# Mutations in a minibinder against a Myxococcota GNAT acetyltransferase

The binder covered a surface near the C-terminus of a GNAT family acetyltransferase from Myxococcota, made up of helical segments and adjoining loops, with exposed hydrophobic and charged side chains. All structures were modelled, and every reported effect rests on a computed assessment of the interface rather than on measurement.

Target sequence: MAALCYRVARVDDIPAMMSIRNNVRENALVHAVIGHEDYVQAMTVDGRAWVCERDGEVVGFACGRKTQGDVWALFVREAHEGRGIGSALMERVEGWMVEVGVDRIWLVTAAETRAERLYRHRGWIEAGVRAKTGEVEFVFPAPAGP

Starting binder: SPRTVPRRFVDSAGRRWELTAEPPASLSERQARRFLAIFAGLFDRWTVEQGLSPDAAERKLRAVAARRGITVSIRELR

In silico complex, binder last:
């Protein structure tokens, strides 16, 4: 059985991360280009990213940004879904953001998706729904909770 | 006495621990348990992957938890 390996992402991982993101969604409704330098900024200046490897191949990644307080990305290759990879990546992002003292940890995600269900399962709290897009905002539990 | 929420776990080196939190009243028991899961994971990584002594890792954990108003303690189970 090939073991899953989780590690801090390196700049050399960016092509694989971009491939995973591009395979999960088409860019038809988004005109902003998320390029190599955006990944460099998010994972080395604003925050930190993790990758999951299987048999030496990067099969998923996640990135939290301590300066913005958000989860910037969570993507898992479709062929590798259902193995707990998303949850394990989120555990590392959540743990790191708590460790470095981010006070308000948040994210925005598309409604009625696998990612939304994962955040709810992991105990993220719905903080709002954007009326025009239907996107759901989540916040990580905080001392001044509901 | 302050309310406490316990969590027992086995770290990645096979050692057994009990982590106990005293969360602020503003956190529900469910929310406090989620922080305990995070704290257990941090303690494991600091001691096993980073090589911190349990005492140093506990001091670091107390500081991290205090930013969220949570008092924590940890002890090894025999």

Binder helix 1 lay across target G95, V98, E99, F140 and P141. Helix 2 met V98, E99 and the G101–D103 loop, while a binder loop reached P143. Below, residues numbered up to 78 belong to the binder and higher numbers to the target. Each variant was made from, and compared with, the best design so far, called the incumbent.

## R34S + R67L

R34 in helix 1 rested against G123, while R67 in helix 2 hydrogen-bonded to the G101 backbone and formed a salt bridge with D103. The variant ranked lower than the starting design and had no reliable binding pose. Serine offers little contact surface and leucine no polar side-chain bonds, but their effects could not be separated.

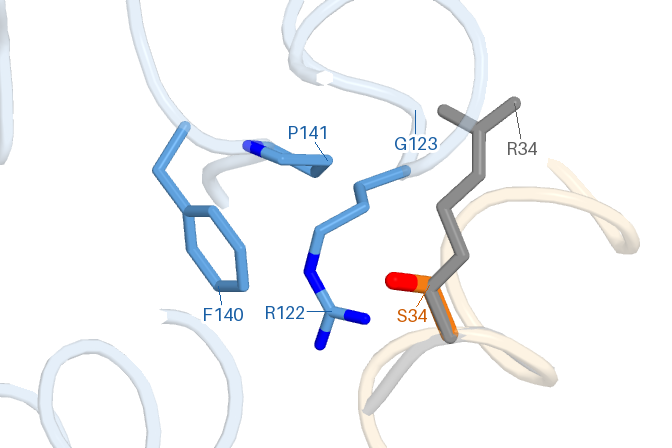
R34S, overlaid on the earlier pose near R122, G123, F140 and P141, with the old side chain gray, the new one orange and target residues blue. Only one of the repeated predictions is pictured each time, with dashes for its possible hydrogen bonds; the discussion ignores those that don't recur across predictions.

## F35Y + R68Y

F35 in helix 1 lay against F140 and P141; R68 in helix 2 touched P143 and hydrogen-bonded to the V102 backbone. The pair gave a large predicted gain and became the incumbent. Y35 kept the ring contacts, reached V98 and added a hydrogen bond to the P141 backbone. Y68 bonded to the V98 and V102 backbones, while R67 lost its polar links. Tyrosine plausibly suited a hydrophobic patch edged by exposed backbone, though this variant alone could credit neither mutation.

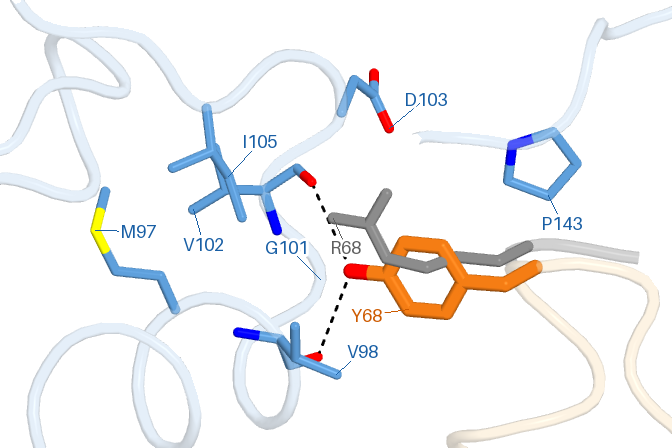
R68Y beside target V98, V102, D103 and P143.

## S26N + Y35D

Loop residue S26 touched P143 and bonded to the A144 backbone, and Y35 covered V98, F140 and P141. The variant scored far below the incumbent, with no dependable pose. Putting a short, charged aspartate on a hydrophobic patch was a likely cause, although N26 may have contributed.

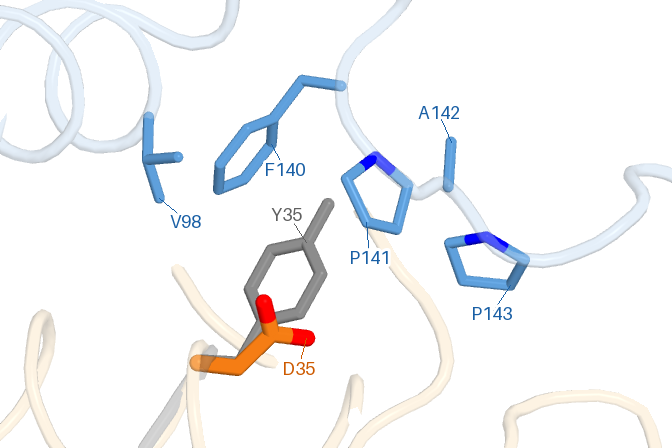
Y35D, overlaid on the earlier pose near V98, F140 and P141.

## Q31N + F39Y

In helix 1, Q31 leaned on P141 and F39 only grazed V98. This variant was a much poorer predicted binder, and its placement was uncertain. The shorter asparagine may have fallen short of P141, or the added hydroxyl may have fitted badly; the sparse contacts did not settle the matter.

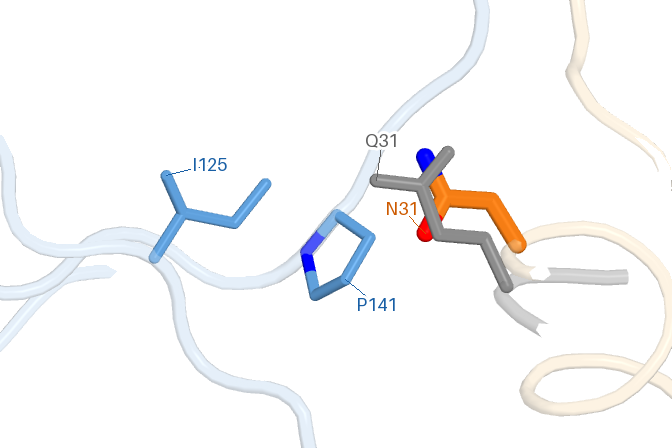
Q31N near target I125 and P141.

## L27T + V64M

Loop residue L27 contacted A142 and P143, and V64 in helix 2 sat against V98. The variant came out far behind in the prediction and could not be placed with confidence. Threonine reduced the hydrophobic surface and methionine lengthened a compact side chain, so either could have disturbed the fit.

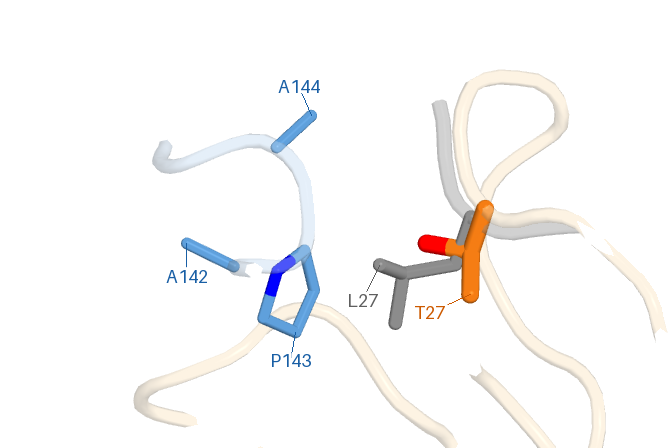
L27T beside target A142, P143 and A144.

## W46F

W46 in helix 1 lay against E99 and hydrogen-bonded to it. The mutation brought a predicted loss. F46 scarcely reached E99, which now paired with R45 instead of K60, and S26 lost hold of A144. Phenylalanine is smaller and lacks the indole NH, suggesting that aromatic character alone was insufficient beside this carboxylate.

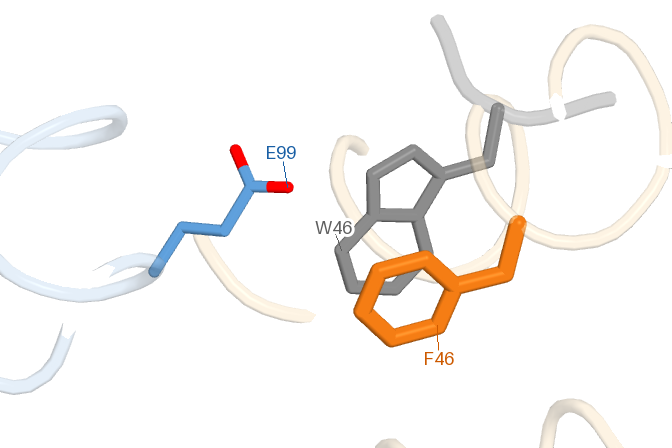
W46F beside target E99.

## L27F + Y68P

L27 contacted A142 and P143, while Y68 touched V98 and P143 and bonded to the V98 and V102 backbones. The variant ranked lower. F27 preserved the leucine's contacts, but P68 merely brushed P143. Proline cannot donate hydrogen bonds and tends to disrupt helices, making it the likelier cause.

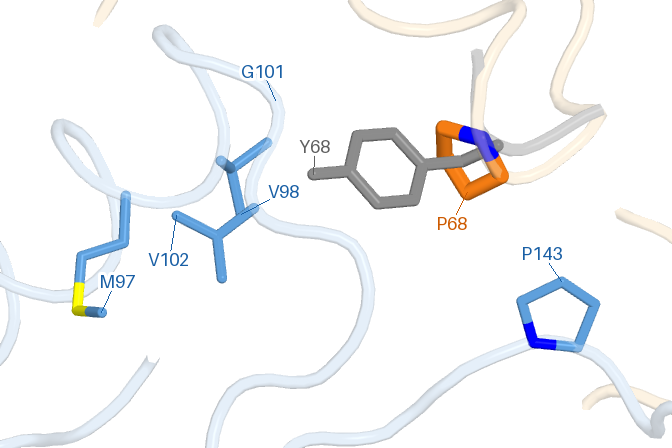
Y68P near target V98, V102 and P143.

## V64I

V64 rested on V98. With isoleucine there, the design ranked about level with the incumbent, which was retained. I64 lay against E99 instead, R45 replaced K60 as the salt-bridge partner of E99, and Y68 lost its bond to V98. The site apparently had room for one more carbon without benefiting from it.

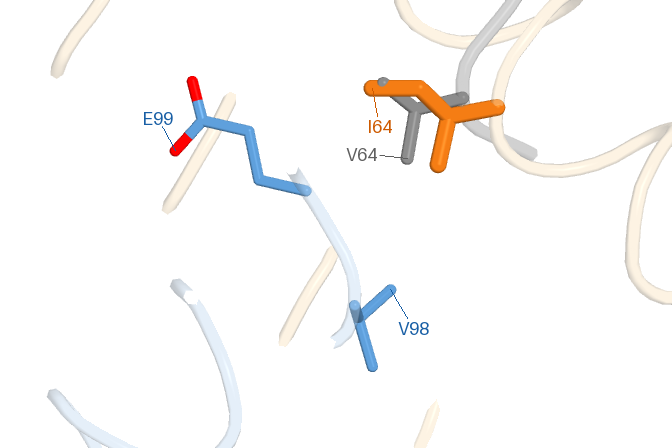
V64I beside target V98 and E99.

## K60G

K60 in helix 2 formed a salt bridge with E99. Glycine caused a large predicted loss and left no trustworthy pose. Since V64I had shed the same bridge at no evident cost, the loss may also have reflected a destabilized helix or a missing positive charge near E99.

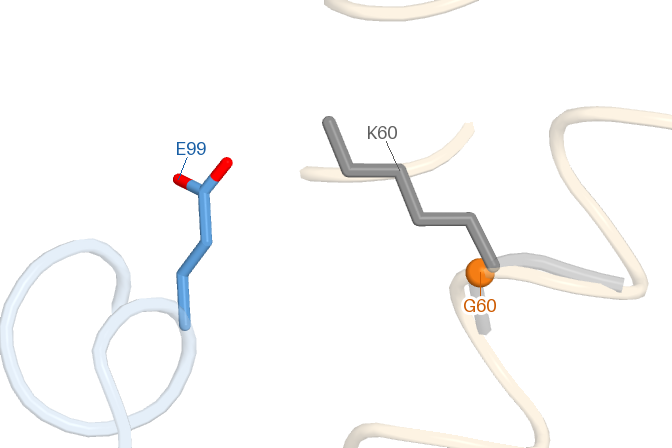
K60G, overlaid on the earlier pose near E99.

## Y68R

Y68 contacted V98 and P143 and bonded to the V98 and V102 backbones. Restoring arginine scored above the incumbent, and this variant replaced it. R68 bonded to the V102 and D103 backbones, R67 recovered its links to G101 and D103, and R45 paired with E99. A flexible side chain with several donors probably suited the loop's carbonyls better. Only F35Y now differed from the start, which assigned the earlier gain to that mutation.

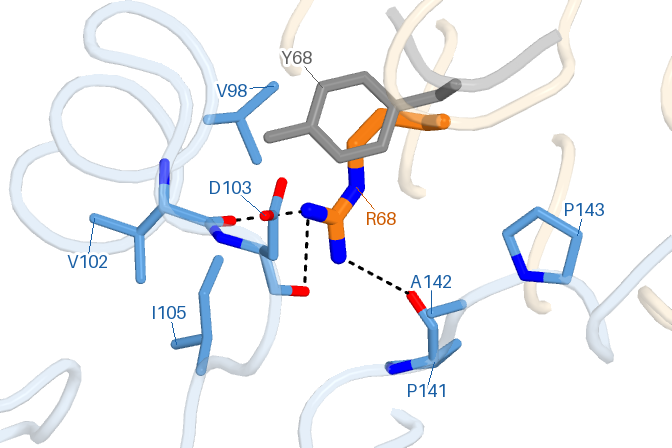
Y68R near target V98, V102, D103 and P143.

## Y35H + L42I

In helix 1, Y35 covered V98, F140 and P141 and bonded to the P141 backbone, while L42 lay against E99. The variant ranked much lower, with no convincing pose. Histidine is shorter and more polar than tyrosine, and isoleucine branches close to the helix backbone; either might have spoiled the fit.

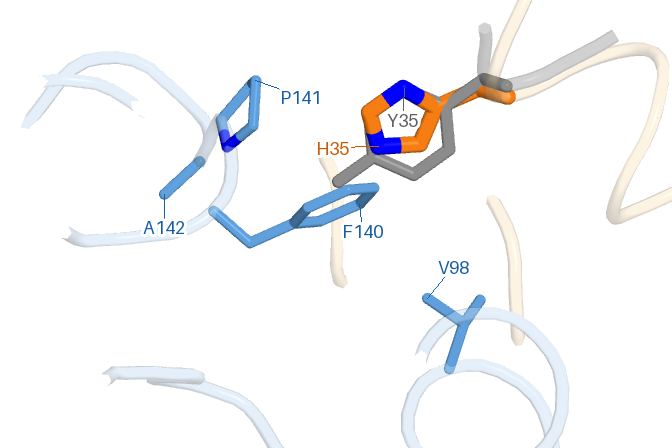
Y35H beside target V98, F140 and P141.

## Q31V + R68E

Q31 touched P141, and R68 bonded to the V102 and D103 backbones. The pair scored far below the incumbent and yielded no reliable complex. Glutamate cannot donate to backbone carbonyls and would bring negative charge near D103, a plausible explanation, though V31 may have shared responsibility.

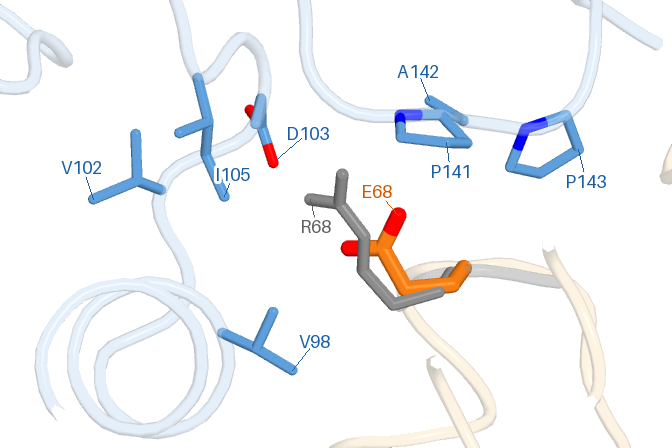
R68E, overlaid on the earlier pose near V102, D103 and P143.

## R67F + G69W

R67 engaged G101 and D103, whereas G69, in the following loop, hardly touched P143. The prediction was essentially unchanged, and the incumbent stayed. F67 made no persistent target contact and R68 lost its bond to D103, but W69 reached G145 and P146. The new contacts may have offset those lost, or neither set mattered much.

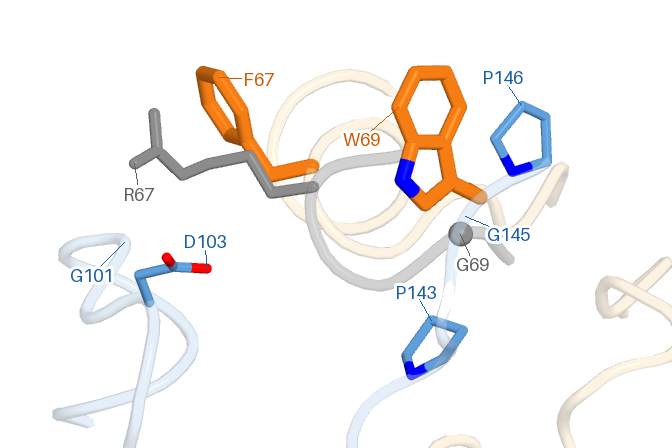
R67F + G69W near target G101, D103, G145 and P146.

## K60N

In this incumbent, K60 made only marginal contact with E99. With asparagine, the design came out far behind in the prediction and lacked a credible pose. Direct contacts did not explain this. Like glycine, asparagine is uncharged and favors helices less than lysine, so either property could underlie both results.

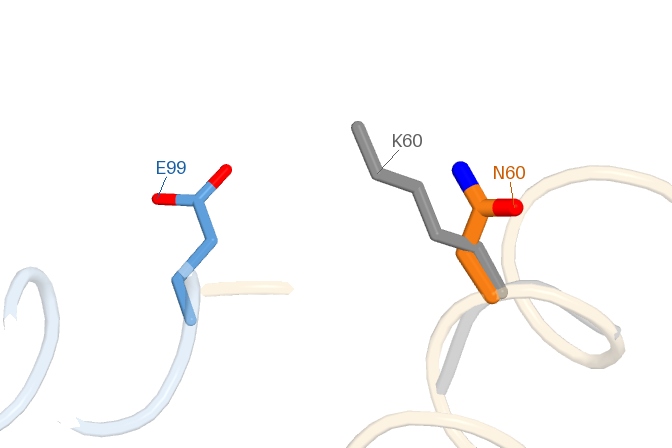
K60N, overlaid on the earlier pose near E99.

## V64W

V64 sat against V98 and E99. The tryptophan variant was a far poorer predicted binder, with no well-defined placement. Together with the tolerated isoleucine and the loss in the methionine-containing pair, this suggested limited space between helix 2 and the target helix.

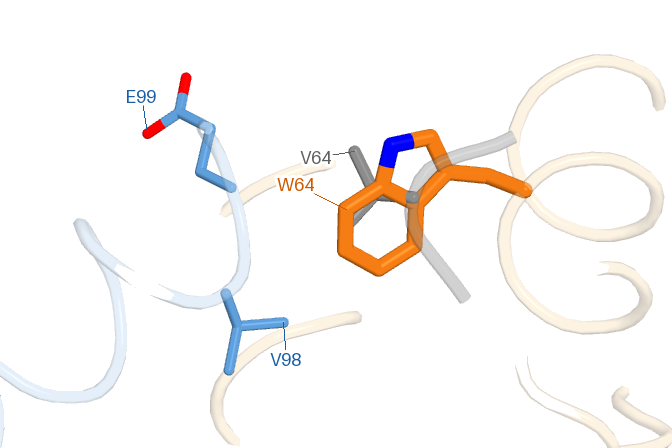
V64W beside target V98 and E99.

## R34L

R34 lay against target R122, bringing like charges together. Leucine produced a large predicted gain and was carried forward in the new incumbent. L34 contacted R122, F140 and P141; elsewhere, R30 reached G123 and L42 met G95, although R45 lost its bridge to E99. Leucine probably relieved repulsion while extending the hydrophobic contact beside Y35. Serine had also removed the charge, but offered little nonpolar surface and had been tested only alongside R67L.

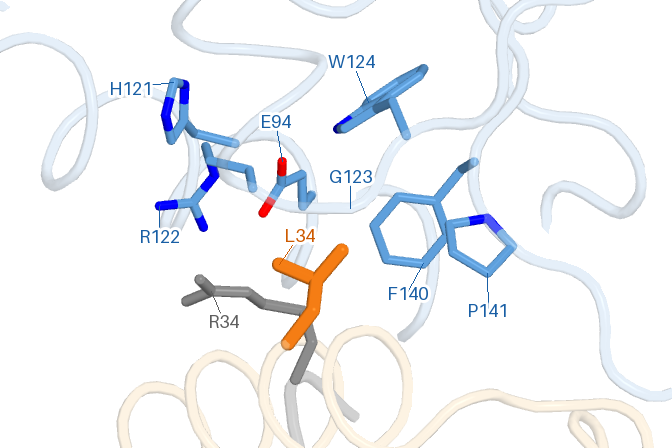
R34L beside target R122, G123, F140 and P141.

## P24T + R68Y

Loop residue P24 touched P143, while R68 contacted V98 and P143 and bonded to the backbones of V102, D103 and P141. The variant scored below the incumbent. T24 only skimmed A144, and Y68 retained just the V98 contact and the V102 bond. This agreed with the earlier preference for arginine, although losing the proline may also have loosened the loop.

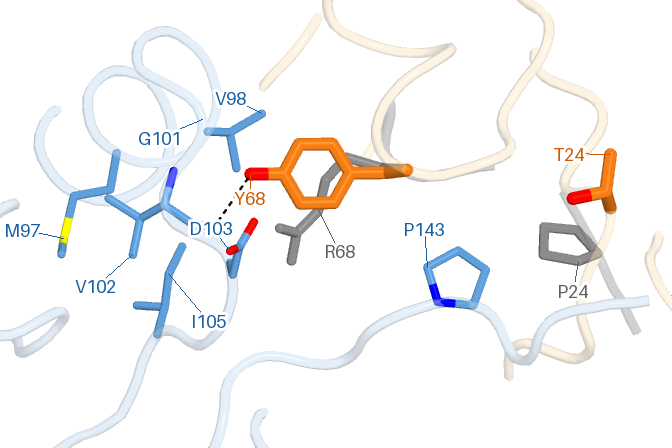
P24T + R68Y, with target V98, V102, D103 and P143 drawn.

## S26L

S26 hydrogen-bonded to the P143 backbone. The leucine variant ranked about the same, and the incumbent was kept. L26 gave up the bond and rested against G145, suggesting that this peripheral position accepted either kind of contact.

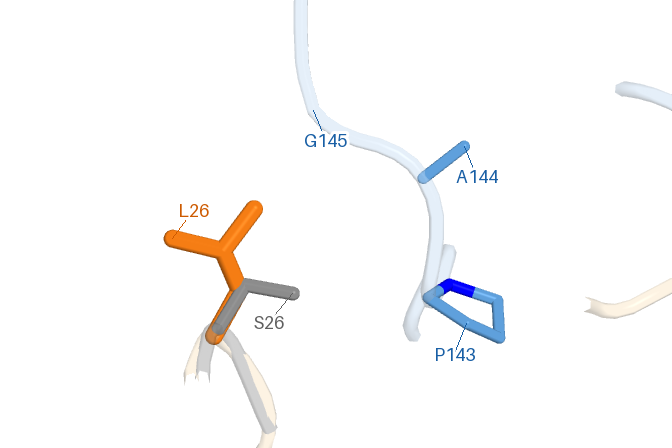
S26L near target P143, A144 and G145.

## The resulting design and the target's preferences

The best design carried R34L + F35Y, ranked far above the start and had a confidently predicted interface.

Final binder: SPRTVPRRFVDSAGRRWELTAEPPASLSERQARLYLAIFAGLFDRWTVEQGLSPDAAERKLRAVAARRGITVSIRELR

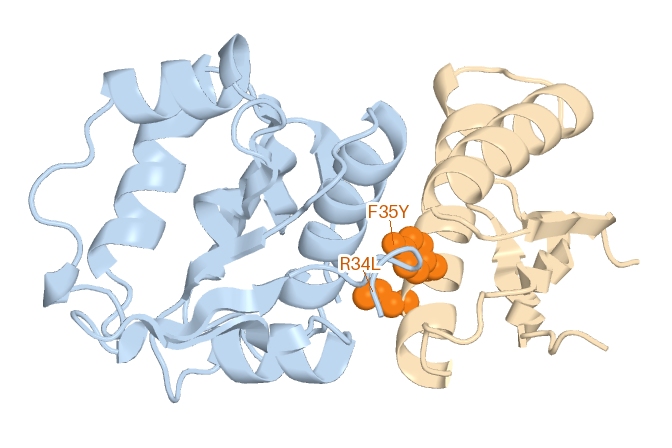
The final complex, with the target pale blue, the binder pale orange and the side chains that differ from the start as orange spheres.

The predictions favored hydrophobic coverage of target F140 and P141 from helix 1: leucine at binder position 34, avoiding a positive charge beside R122, and tyrosine at 35, able to bond to the P141 backbone. I38 and L42 continued this face along the target helix, though neither was tested alone.

Around target V98 and E99, the predictions favored tryptophan over phenylalanine at 46, a compact valine or isoleucine rather than tryptophan at 64, and lysine over glycine or asparagine at 60. At the V102–D103 backbone they favored arginine, a long hydrogen-bond donor, at 68. Position 26 appeared permissive, as did 67 and 69 when changed together. Aspartate or histidine at 35, glutamate or proline at 68, and shorter residues at 31 all appeared in lower-ranked variants and seemed best avoided, although each was tested only with a second mutation.